# Editing a nanobody against an acyl-CoA N-acyltransferase

The target is an acyl-CoA N-acyltransferase from Auriculariales sp. MPI-PUGE-AT-0066.

Target sequence: MSNLVVRSATLEDLSAIEELRTAAFDESGDSLRVFPGGLTDPEGLQQFLLERIRKNLSGEDPTVSAQIWMVAEDSVTRKLAAVMRYEKFEDVCAKPQVPIIELPFAGPDSARFFNELTATRRELMGSQLHYYVHLLAAHPRFQRRGAARALMSHLFTIANSEDTTIYLESSQVAVPVYKRLGFKEMGRTIPFPCAPGEELGSVVSTIMIKEPES

Starting nanobody, numbered sequentially along the chain: QVQLVESGGGLVQAGDSLRVSCAGSGFTSGFRLLGWFRQAPGKEREFVASIKRFGSTYYADSVRGRFTISRDNAESMMYLQMNSLKPEDTAVYYCAAAKYGFGGPIDEDDFDYWGQGTQVTVSS

Structure prediction before any mutation:
Amino acid sequence: MSNLVVRSATLEDLSAIEELRTAAFDESGDSLRVFPGGLTDPEGLQQFLLERIRKNLSGEDPTVSAQIWMVAEDSVTRKLAAVMRYEKFEDVCAKPQVPIIELPFAGPDSARFFNELTATRRELMGSQLHYYVHLLAAHPRFQRRGAARALMSHLFTIANSEDTTIYLESSQVAVPVYKRLGFKEMGRTIPFPCAPGEELGSVVSTIMIKEPES
Amino acid sequence: QVQLVESGGGLVQAGDSLRVSCAGSGFTSGFRLLGWFRQAPGKEREFVASIKRFGSTYYADSVRGRFTISRDNAESMMYLQMNSLKPEDTAVYYCAAAKYGFGGPIDEDDFDYWGQGTQVTVSS
């Protein structure tokens, strides 16, 4: 918690970011809810996700060039404790939504989930200026040590100085954490993709916003 | 609860081969990093080899080319094949596991679980 350094991510962080993301999401099973093809080809899924992170960090994917990647680094061990990926939108409705039809490793419900995330944000934010948090994850060895809070505090400083709202979709376990950080629920949830044997709606993403503070 | 149990140690002659094994109760294909360490009498414990979930390996310079680490995720087993053994390879060999990786150089402190060790003795 103390001795965390918040800095921009670089391509040198690629392996550490992939390991951190995997560690954070393996306990919940969320990666396999979205990408059930990983049940039969787990190495293929890992390589697919790694390549997506690399393309995002390098800026060579034109759909993600405006995204900002921040990491919280332990100053003693130099290990990454947390990662945040966020993006400023001046008007999320400036371009028509292009529906996702299918994704590698994805299940039949995954495209619905991603399309619903985008459609809901377009409905609720419209042309309103906002920061969108695409990803916030903490390594399990650093959980409850303030790493995610350190990253969010960085974003709070920026958003407050720009008088700008922050928007995110929270997992159920993170809702209380975001409430303590000043986020409020918008009264909307989006059914998360189901793992094999789960019913749709048993796991949800909860829409939350934080207004700037003076 | 994760438990690691080494086996396959023993007394061999210089130049011989030996395979040590690590059986893991409770560890699965989800463990990101497995490794072998060794401790000779009067010495600090040192890194020998490691293997990531999908087969990427790293070796200490002193064993590269002679030792081969492998893992069988389905059987929860890890192996160290030791060829061309030398008297300086004499040590207690420990298996170790880390549930999560960090990316980057191997750090002994990354490993959460340790076995009790198996003795390997190489006579000249």
């Amino acid at each position: 918690m103390s001795n965390l350094v918040v800095r921009s991510a670089t391509l040198e962080d690629l392996s550490a970011i992939e390991e951190l993301r995997t560690a954070a999401f393996d306990e919940s099973g969320d990666s396999l809810r979205v990408f059930p093809g990983g049940l039969t080809d787990p190495e293929g899924l890992q390589q697919f996700l790694l390549e997506r992170i690399r393309k995002n960090l390098s800026g060579e994917d034109p759909t993600v060039s405006a995204q900002i990647w921040m990491v919280a680094e332990d100053s003693v061990t130099r290990k990454l404790a947390a990662v945040m990926r966020y993006e400023k939108f001046e008007d999320v409705c400036a371009k028509p939504q292009v529906p996702i039809i299918e994704l590698p490793f994805a299940g039949p419900d995954s495209a619905r989930f991603f399309n619903e995330l985008t459609a809901t944000r377009r409905e609720l934010m419209g042309s309103q200026l906002h920061y969108y948090v695409h990803l916030l994850a903490a390594h399990p060895r650093f959980q409850r040590r303030g790493a995610a809070r350190a990253l969010m505090s960085h974003l709070f400083t920026i958003a407050n100085s720009e008088d700008t709202t922050i928007y995110l979709e929270s997992s159920q376990v993170a809702v209380p954490v975001y409430k303590r950080l000043g986020f409020k629920e918008m009264g909307r949830t989006i059914p998360f993709p189901c793992a094999p044997g789960e019913e749709l709606g048993s796991v949800v993403s909860t829409i939350m916003i934080k207004e700037p503070e003076s | 609860q994760v438990q690691l149990v080494e086996s396959g140690g023993g007394l061999v002659q210089a130049g011989d081969s030996l395979r040590v094994s690590c059986a893991g109760s409770g560890f699965t294909s989800g463990f990101r990093l497995l490794g072998w360490f060794r401790q000779a009498p009067g010495k600090e414990r040192e890194f020998v080899a490691s293997i990531k979930r999908f087969g990427s390996t790293y070796y200490a310079d002193s064993v590269r080319g002679r030792f081969t680490i492998s893992r069988d995720n389905a059987e929860s087993m890890m192996y160290l094949q030791m060829n061309s053994l030398k008297p300086e390879d004499t040590a207690v060999y420990y298996c170790a596991a880390a549930k999560y990786g960090f990316g980057g150089p191997i750090d002994e402190d990354d490993f959460d679980y340790w076995g009790q060790g198996t003795q390997v003795t190489v006579s000249s």

Every structure and outcome here is a computational prediction, and none comes from an experiment.

## Y58E and F102I

In the nanobody, Y58 of CDR2 makes no lasting target contact, while F102 of CDR3 rests against target K79, H139, R141 and F142. The mutant is predicted to stabilize the complex and becomes the template, the design that further edits build on.

I102 keeps those partners except R141, and E58 stays out of contact. Nearby, the binder's G101 gains a backbone hydrogen bond to target E19, G103 pairs backbone to backbone with target L80, and P105 meets target R78. The smaller side chain may let CDR3 settle closer, though Y58E could also contribute.

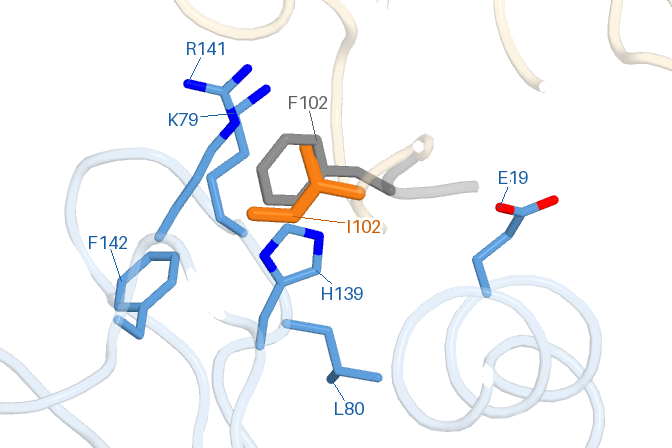
F102I, with the old side chain in gray, the new one in orange, and target residues including K79, H139, R141 and F142 in blue. Each close-up shows one of several predicted models, with close polar atoms joined by dashes; the text follows the consensus of the predictions, so the two can differ.

## F54Y and G103A

F54, in CDR2, lies against helical target residues P42, E43 and Q46, and G103 makes the backbone bond to target L80. Together these edits leave predicted stability about the same, so the template stands.

A103 keeps the bond and adds contacts with target A16, L20 and L80, whereas Y54 retains only P42. A gain at one site may offset a loss at the other.

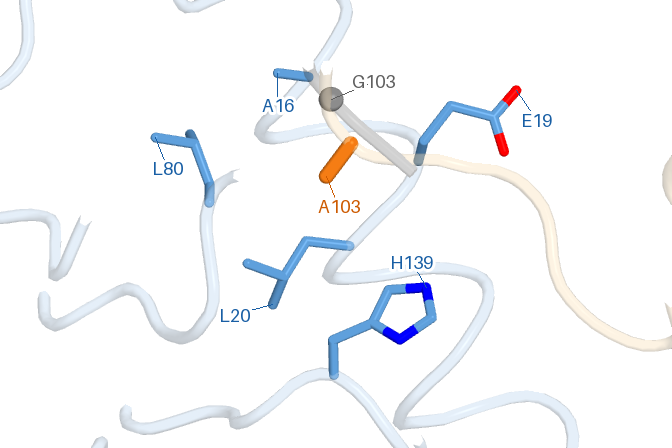
G103A with target A16, L20 and L80.

## G103N and D112N

This mutant replaces the glycine bonded to target L80 and neutralizes D112, a CDR3 residue salt-bridged to target R141. It is expected to hurt badly.

N103 touches target K79 and still hydrogen-bonds to L80, but the backbone-to-backbone pairing is gone. N112 loses hold of the target altogether. Either the lost pairing or the lost charge could be responsible.

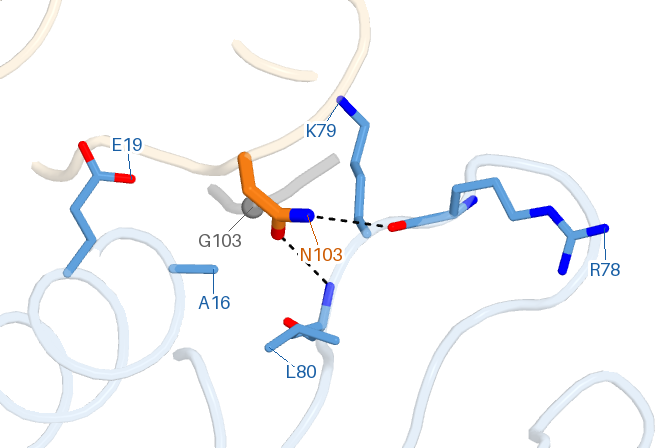
G103N beside target K79 and L80.

## R53F and Y100K

R53 in CDR2 only grazes target P42, and Y100 in CDR3 leans on target A23 and D26. The pair is predicted to destabilize the complex substantially.

F53 meets target E43, while K100 contacts target A23 and P140 and forms a salt bridge with E27. Elsewhere, binder G101 loses its bond to target E19, and I102 leaves target F142. The new ion pair apparently cannot make up for a poorer fit.

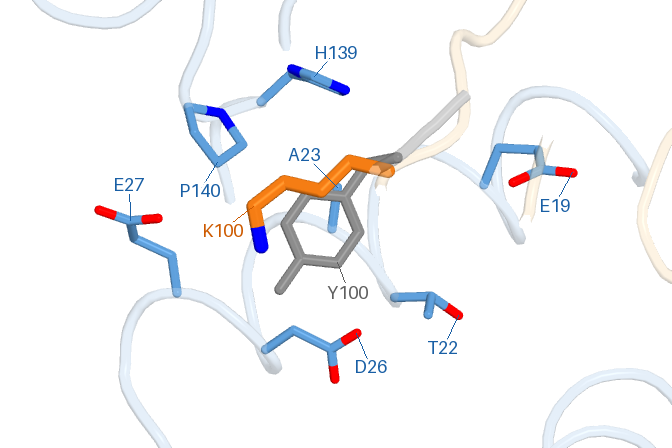
Y100K with target A23, D26, E27 and P140.

## I102L and F111G

I102 sits against target K79, H139 and F142, while F111, further along CDR3, just brushes target R141. This combination is expected to hurt severely.

No reliable binding pose emerges, so there are no contacts to interpret. Removing the F111 ring might loosen the loop's own structure, but leucine's different branching could matter too.

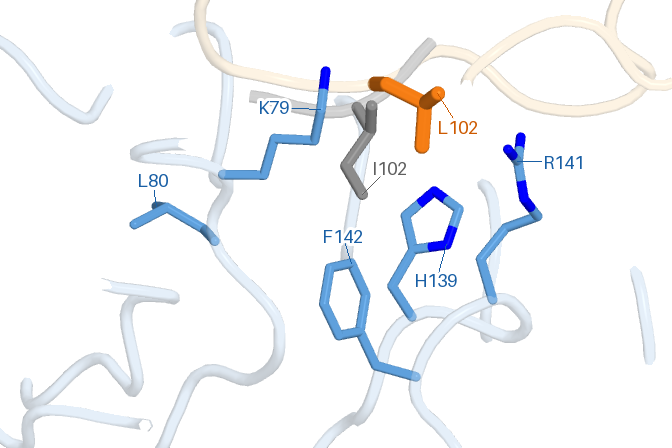
I102L near target K79, H139 and F142.

## R53S and G101H

R53 has only its glancing contact with target P42, and G101 hydrogen-bonds through its backbone to target E19 and H139. A large destabilization is predicted.

The nanobody can no longer be placed with confidence. Histidine may be too bulky where the backbone runs so close to the target, although the loss of arginine is an untested alternative.

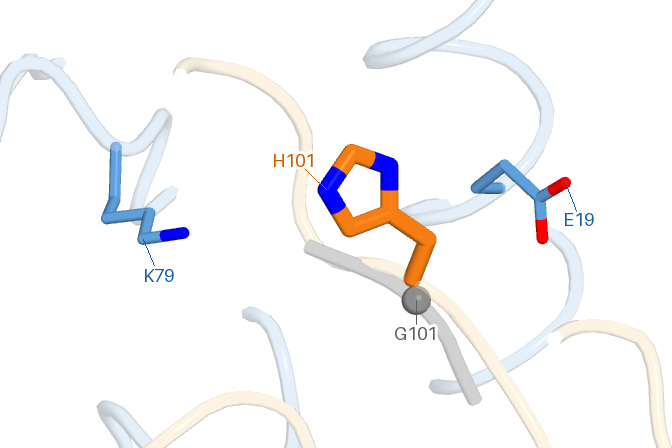
G101H with target E19 and K79.

## G101A and I106V

Both edits fall in CDR3, where G101 has its backbone bonds to target E19 and H139, and I106 skims target K79. The mutant is expected to help, and both edits enter the template.

A101 keeps the H139 bond and rests against E19, while V106 remains peripheral. A methyl group may fill a small gap and stiffen the loop, but its effect cannot be separated from that of the valine.

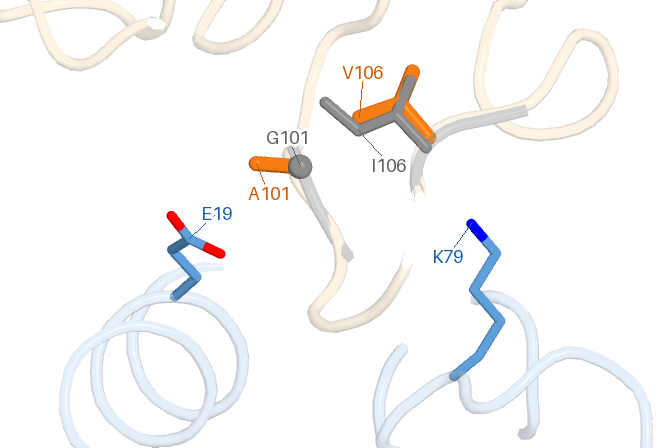
G101A and I106V with target E19 and K79.

## G103S

Here the only edit is to G103, the backbone partner of target L80. Serine is predicted to destabilize the complex.

S103 touches target A16 and hydrogen-bonds to K79 and L80, yet the original backbone pairing disappears. Binder D107 also loses its salt bridge to target K79, and P105 leaves target R78. The polar side chain seems to gain its bonds by pulling the loop out of position.

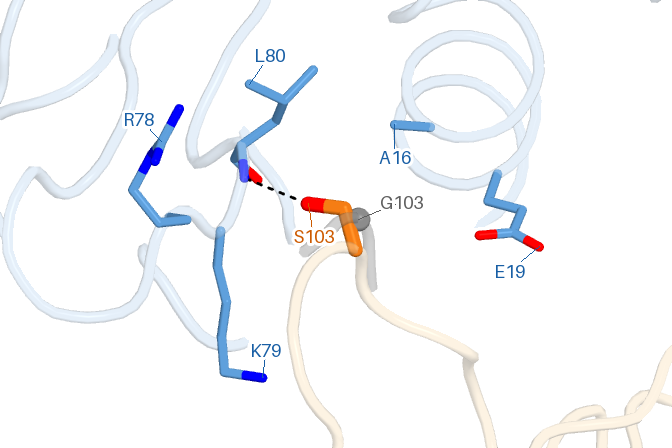
G103S among target A16, R78, K79 and L80.

## I102F and D107T

This mutant restores phenylalanine where I102 meets target K79, H139 and F142, and replaces D107, the CDR3 aspartate paired with K79. The edits are expected to hurt.

F102 regains target R141, but T107 hardly reaches K79. Binder G103 loses its pairing with target L80 and P105 its contact with target R78, both of which first appeared alongside isoleucine. That suggests the ring displaces the loop, with the missing salt bridge a possible further cost.

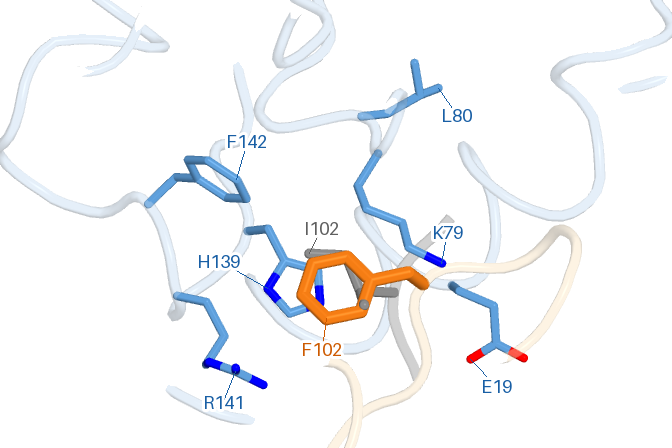
I102F with target K79, H139, R141 and F142.

## F54L

The ring of F54 lies along target P42, E43 and Q46. Leucine in its place is predicted to stabilize the complex, and this mutant becomes the template.

L54 contacts target E43, Q46 and Q47. In CDR1, binder R32 recovers the salt bridges to target E18 and E19 that it had in the starting design. A compact aliphatic side chain probably fits this helix better than a ring, letting the neighboring loop reach its acidic partners.

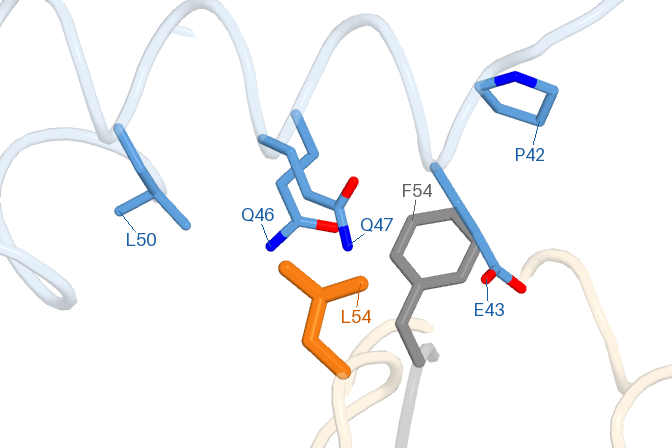
F54L beside target P42, E43, Q46 and Q47.

## Y100K and G103F

In the current template, Y100 covers target T22, A23 and D26 and hydrogen-bonds to D26, while G103 still pairs with target L80. Replacing both is predicted to destabilize the complex greatly.

The model finds no trustworthy arrangement. Phenylalanine may not fit where glycine sat, but Y100K has already appeared in another poor mutant, so either edit could be responsible.

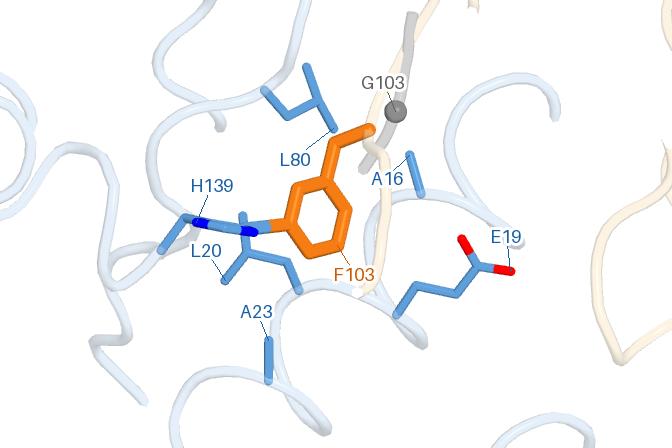
G103F with target A16, L20 and L80.

## R32Y and P105L

R32 forms salt bridges with target E18 and E19 and also touches T22 and Q46. P105, in CDR3, rests on target R78 and makes a backbone bond to K79. The mutant is expected to hurt considerably.

Y32 keeps T22 and Q46 and hydrogen-bonds to target D26, but it cannot form salt bridges, although binder K52 picks one up with E19. L105 loses R78, and binder G103 unpairs from target L80. Both the arginine's charge and the proline's rigidity may be missed.

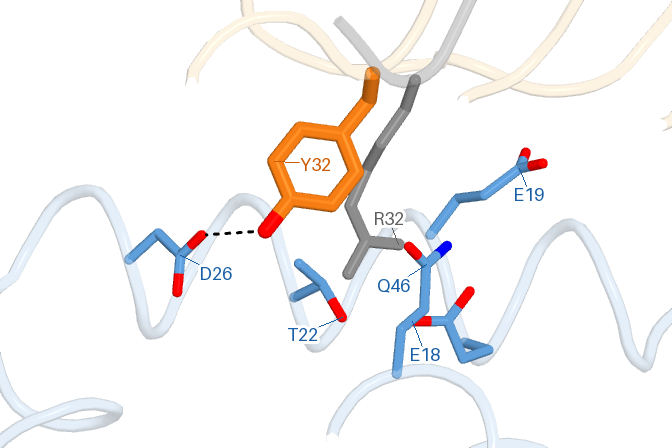
R32Y with target E18, E19, T22, D26 and Q46.

## L54H and P105S

These edits put polar residues at L54, which touches target E43, Q46 and Q47, and at P105, which meets target R78 and K79. They are predicted to destabilize the complex sharply.

The binding pose is too uncertain to read. Losing nonpolar surface at both sites is a plausible cause, as is a floppier CDR3.

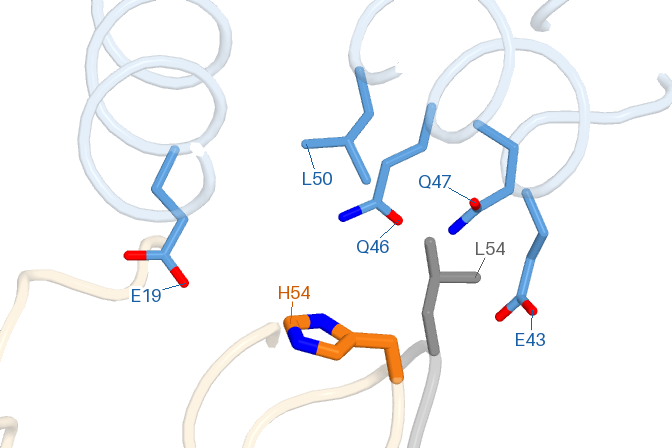
L54H near target E43, Q46 and Q47.

## L54W

Tryptophan replaces the leucine lying against target E43, Q46 and Q47. On its own, this edit is expected to hurt a great deal.

W54 touches target P42, E43 and Q46 and even hydrogen-bonds to Q46, but gives up Q47. Binder R53 loses a hydrogen bond to the backbone of target P42, and R32 loses its close fit against target E19 and Q46. The large ring probably pushes its neighbors out of place.

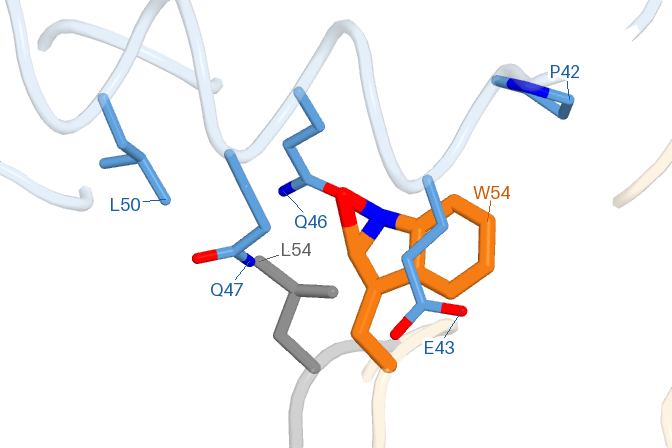
L54W with target P42, E43, Q46 and Q47.

## G104L

G104, in CDR3, has only slight contact with target R78 and K79. Leucine here is predicted to destabilize the complex strongly.

L104 merely grazes target T77, R78 and K79, while on either side binder G103 unpairs from target L80 and P105 leaves R78. The glycine likely permits a backbone shape that positions its neighbors, which would make it important despite touching so little.

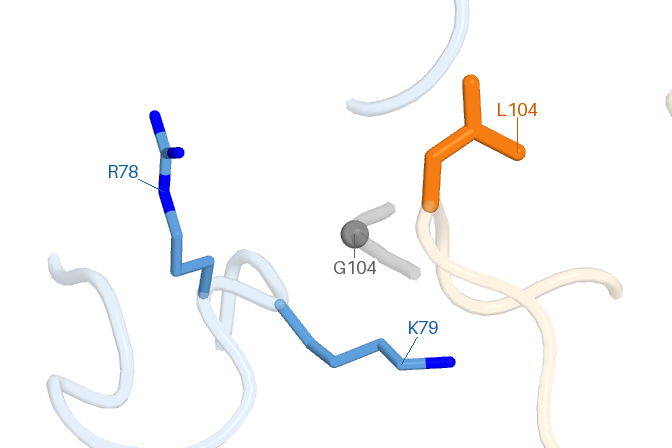
G104L beside target R78 and K79.

## Y100S

This edit removes the ring that covers target T22, A23 and D26, along with its hydrogen bond to D26. It is expected to hurt.

S100 scarcely reaches A23, and binder R32 and A101 both lose bonds to target E19. New salt bridges, from binder K52 to target E19 and from binder D110 to target R141, do not compensate. Tyrosine appears to brace this part of the interface against the helix.

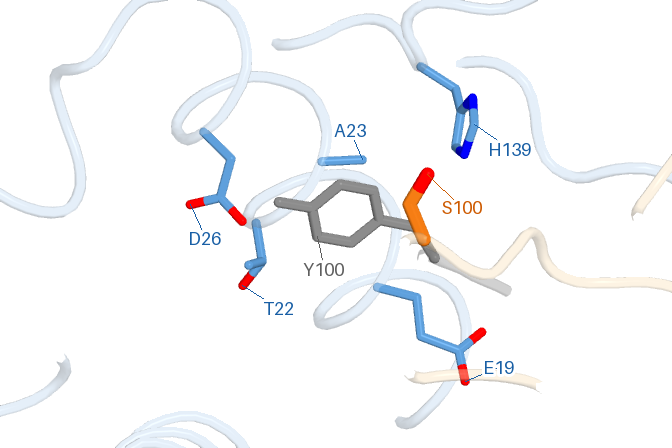
Y100S with target E19, T22, A23 and D26.

## L54Y and F111M

L54 contacts target E43, Q46 and Q47, and F111 sits at the fringe of target R141. A large destabilization is predicted for the pair.

Y54 loses Q47, and binder R53 comes away from target P42, echoing the tryptophan mutant. M111 stays marginal. Bulk at position 54 is a likely cause, though the contacts cannot exclude an effect of methionine within CDR3.

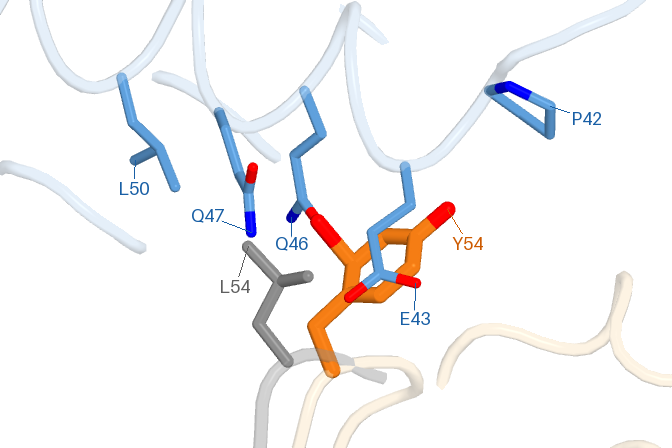
L54Y with target P42, E43, Q46 and Q47.

## R53Y and A101Y

In this template, R53 touches target P42 and E43 and hydrogen-bonds to Q46 and the P42 backbone. A101 nestles against target E19, with backbone bonds to E19 and H139. The two tyrosines are expected to hurt severely.

No dependable pose is found. As with histidine, a ring at position 101 may be too large, but both of those mutants also remove R53.

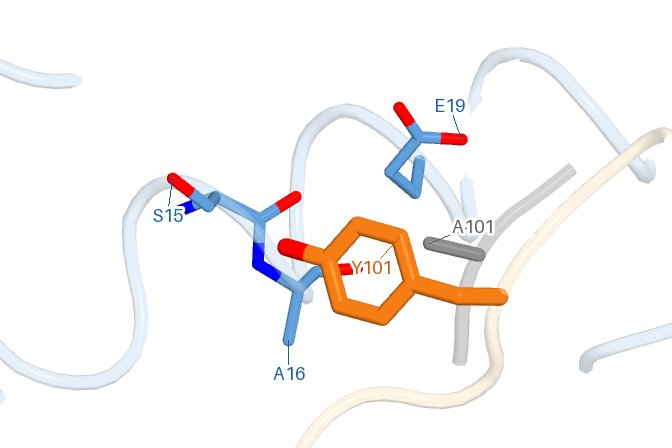
A101Y near target S15, A16 and E19.

## The final template

The best design carries F54L, Y58E, G101A, F102I and I106V. It is predicted to form a much more stable complex than the starting nanobody, and its interface is modelled with confidence.

Final sequence: QVQLVESGGGLVQAGDSLRVSCAGSGFTSGFRLLGWFRQAPGKEREFVASIKRLGSTEYADSVRGRFTISRDNAESMMYLQMNSLKPEDTAVYYCAAAKYAIGGPVDEDDFDYWGQGTQVTVSS

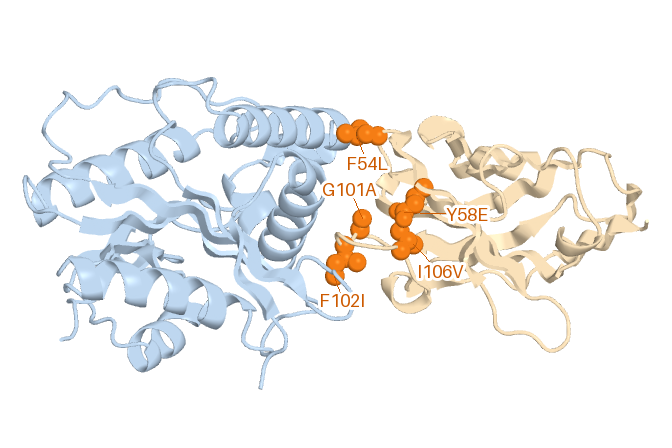
The whole final complex, with the target in pale blue, the binder in pale orange, and side chains that differ from the start as orange spheres.

## What this target wants from a binder

On the target's helices, the predictions favor a compact aliphatic residue at binder position 54, where leucine does better than phenylalanine or tryptophan. They favor tyrosine at 100, lying over target T22, A23 and D26. The best design also keeps binder R32 paired with target E18 and E19, and binder R53 bonded to target P42 and Q46, though neither arginine is tested alone.

Along the target's loops, the predictions favor a CDR3 whose backbone can approach closely. That means alanine at 101, isoleucine at 102, glycine at 103 and 104, and proline at 105. The glycines have single-edit support, although alanine may be tolerated at 103; the other preferences come from paired edits. Binder D107, D110 and D112 supply negative charge for target K79 and R141, and the mutants that neutralize D107 or D112 fare worse.

The changes to avoid are large rings at 54, polar side chains at 103, and bulk at 104 and probably at 101 and 103. In these predictions, a new hydrogen bond or salt bridge does not pay for itself when it disturbs the R32 contacts or the backbone pairing with target L80.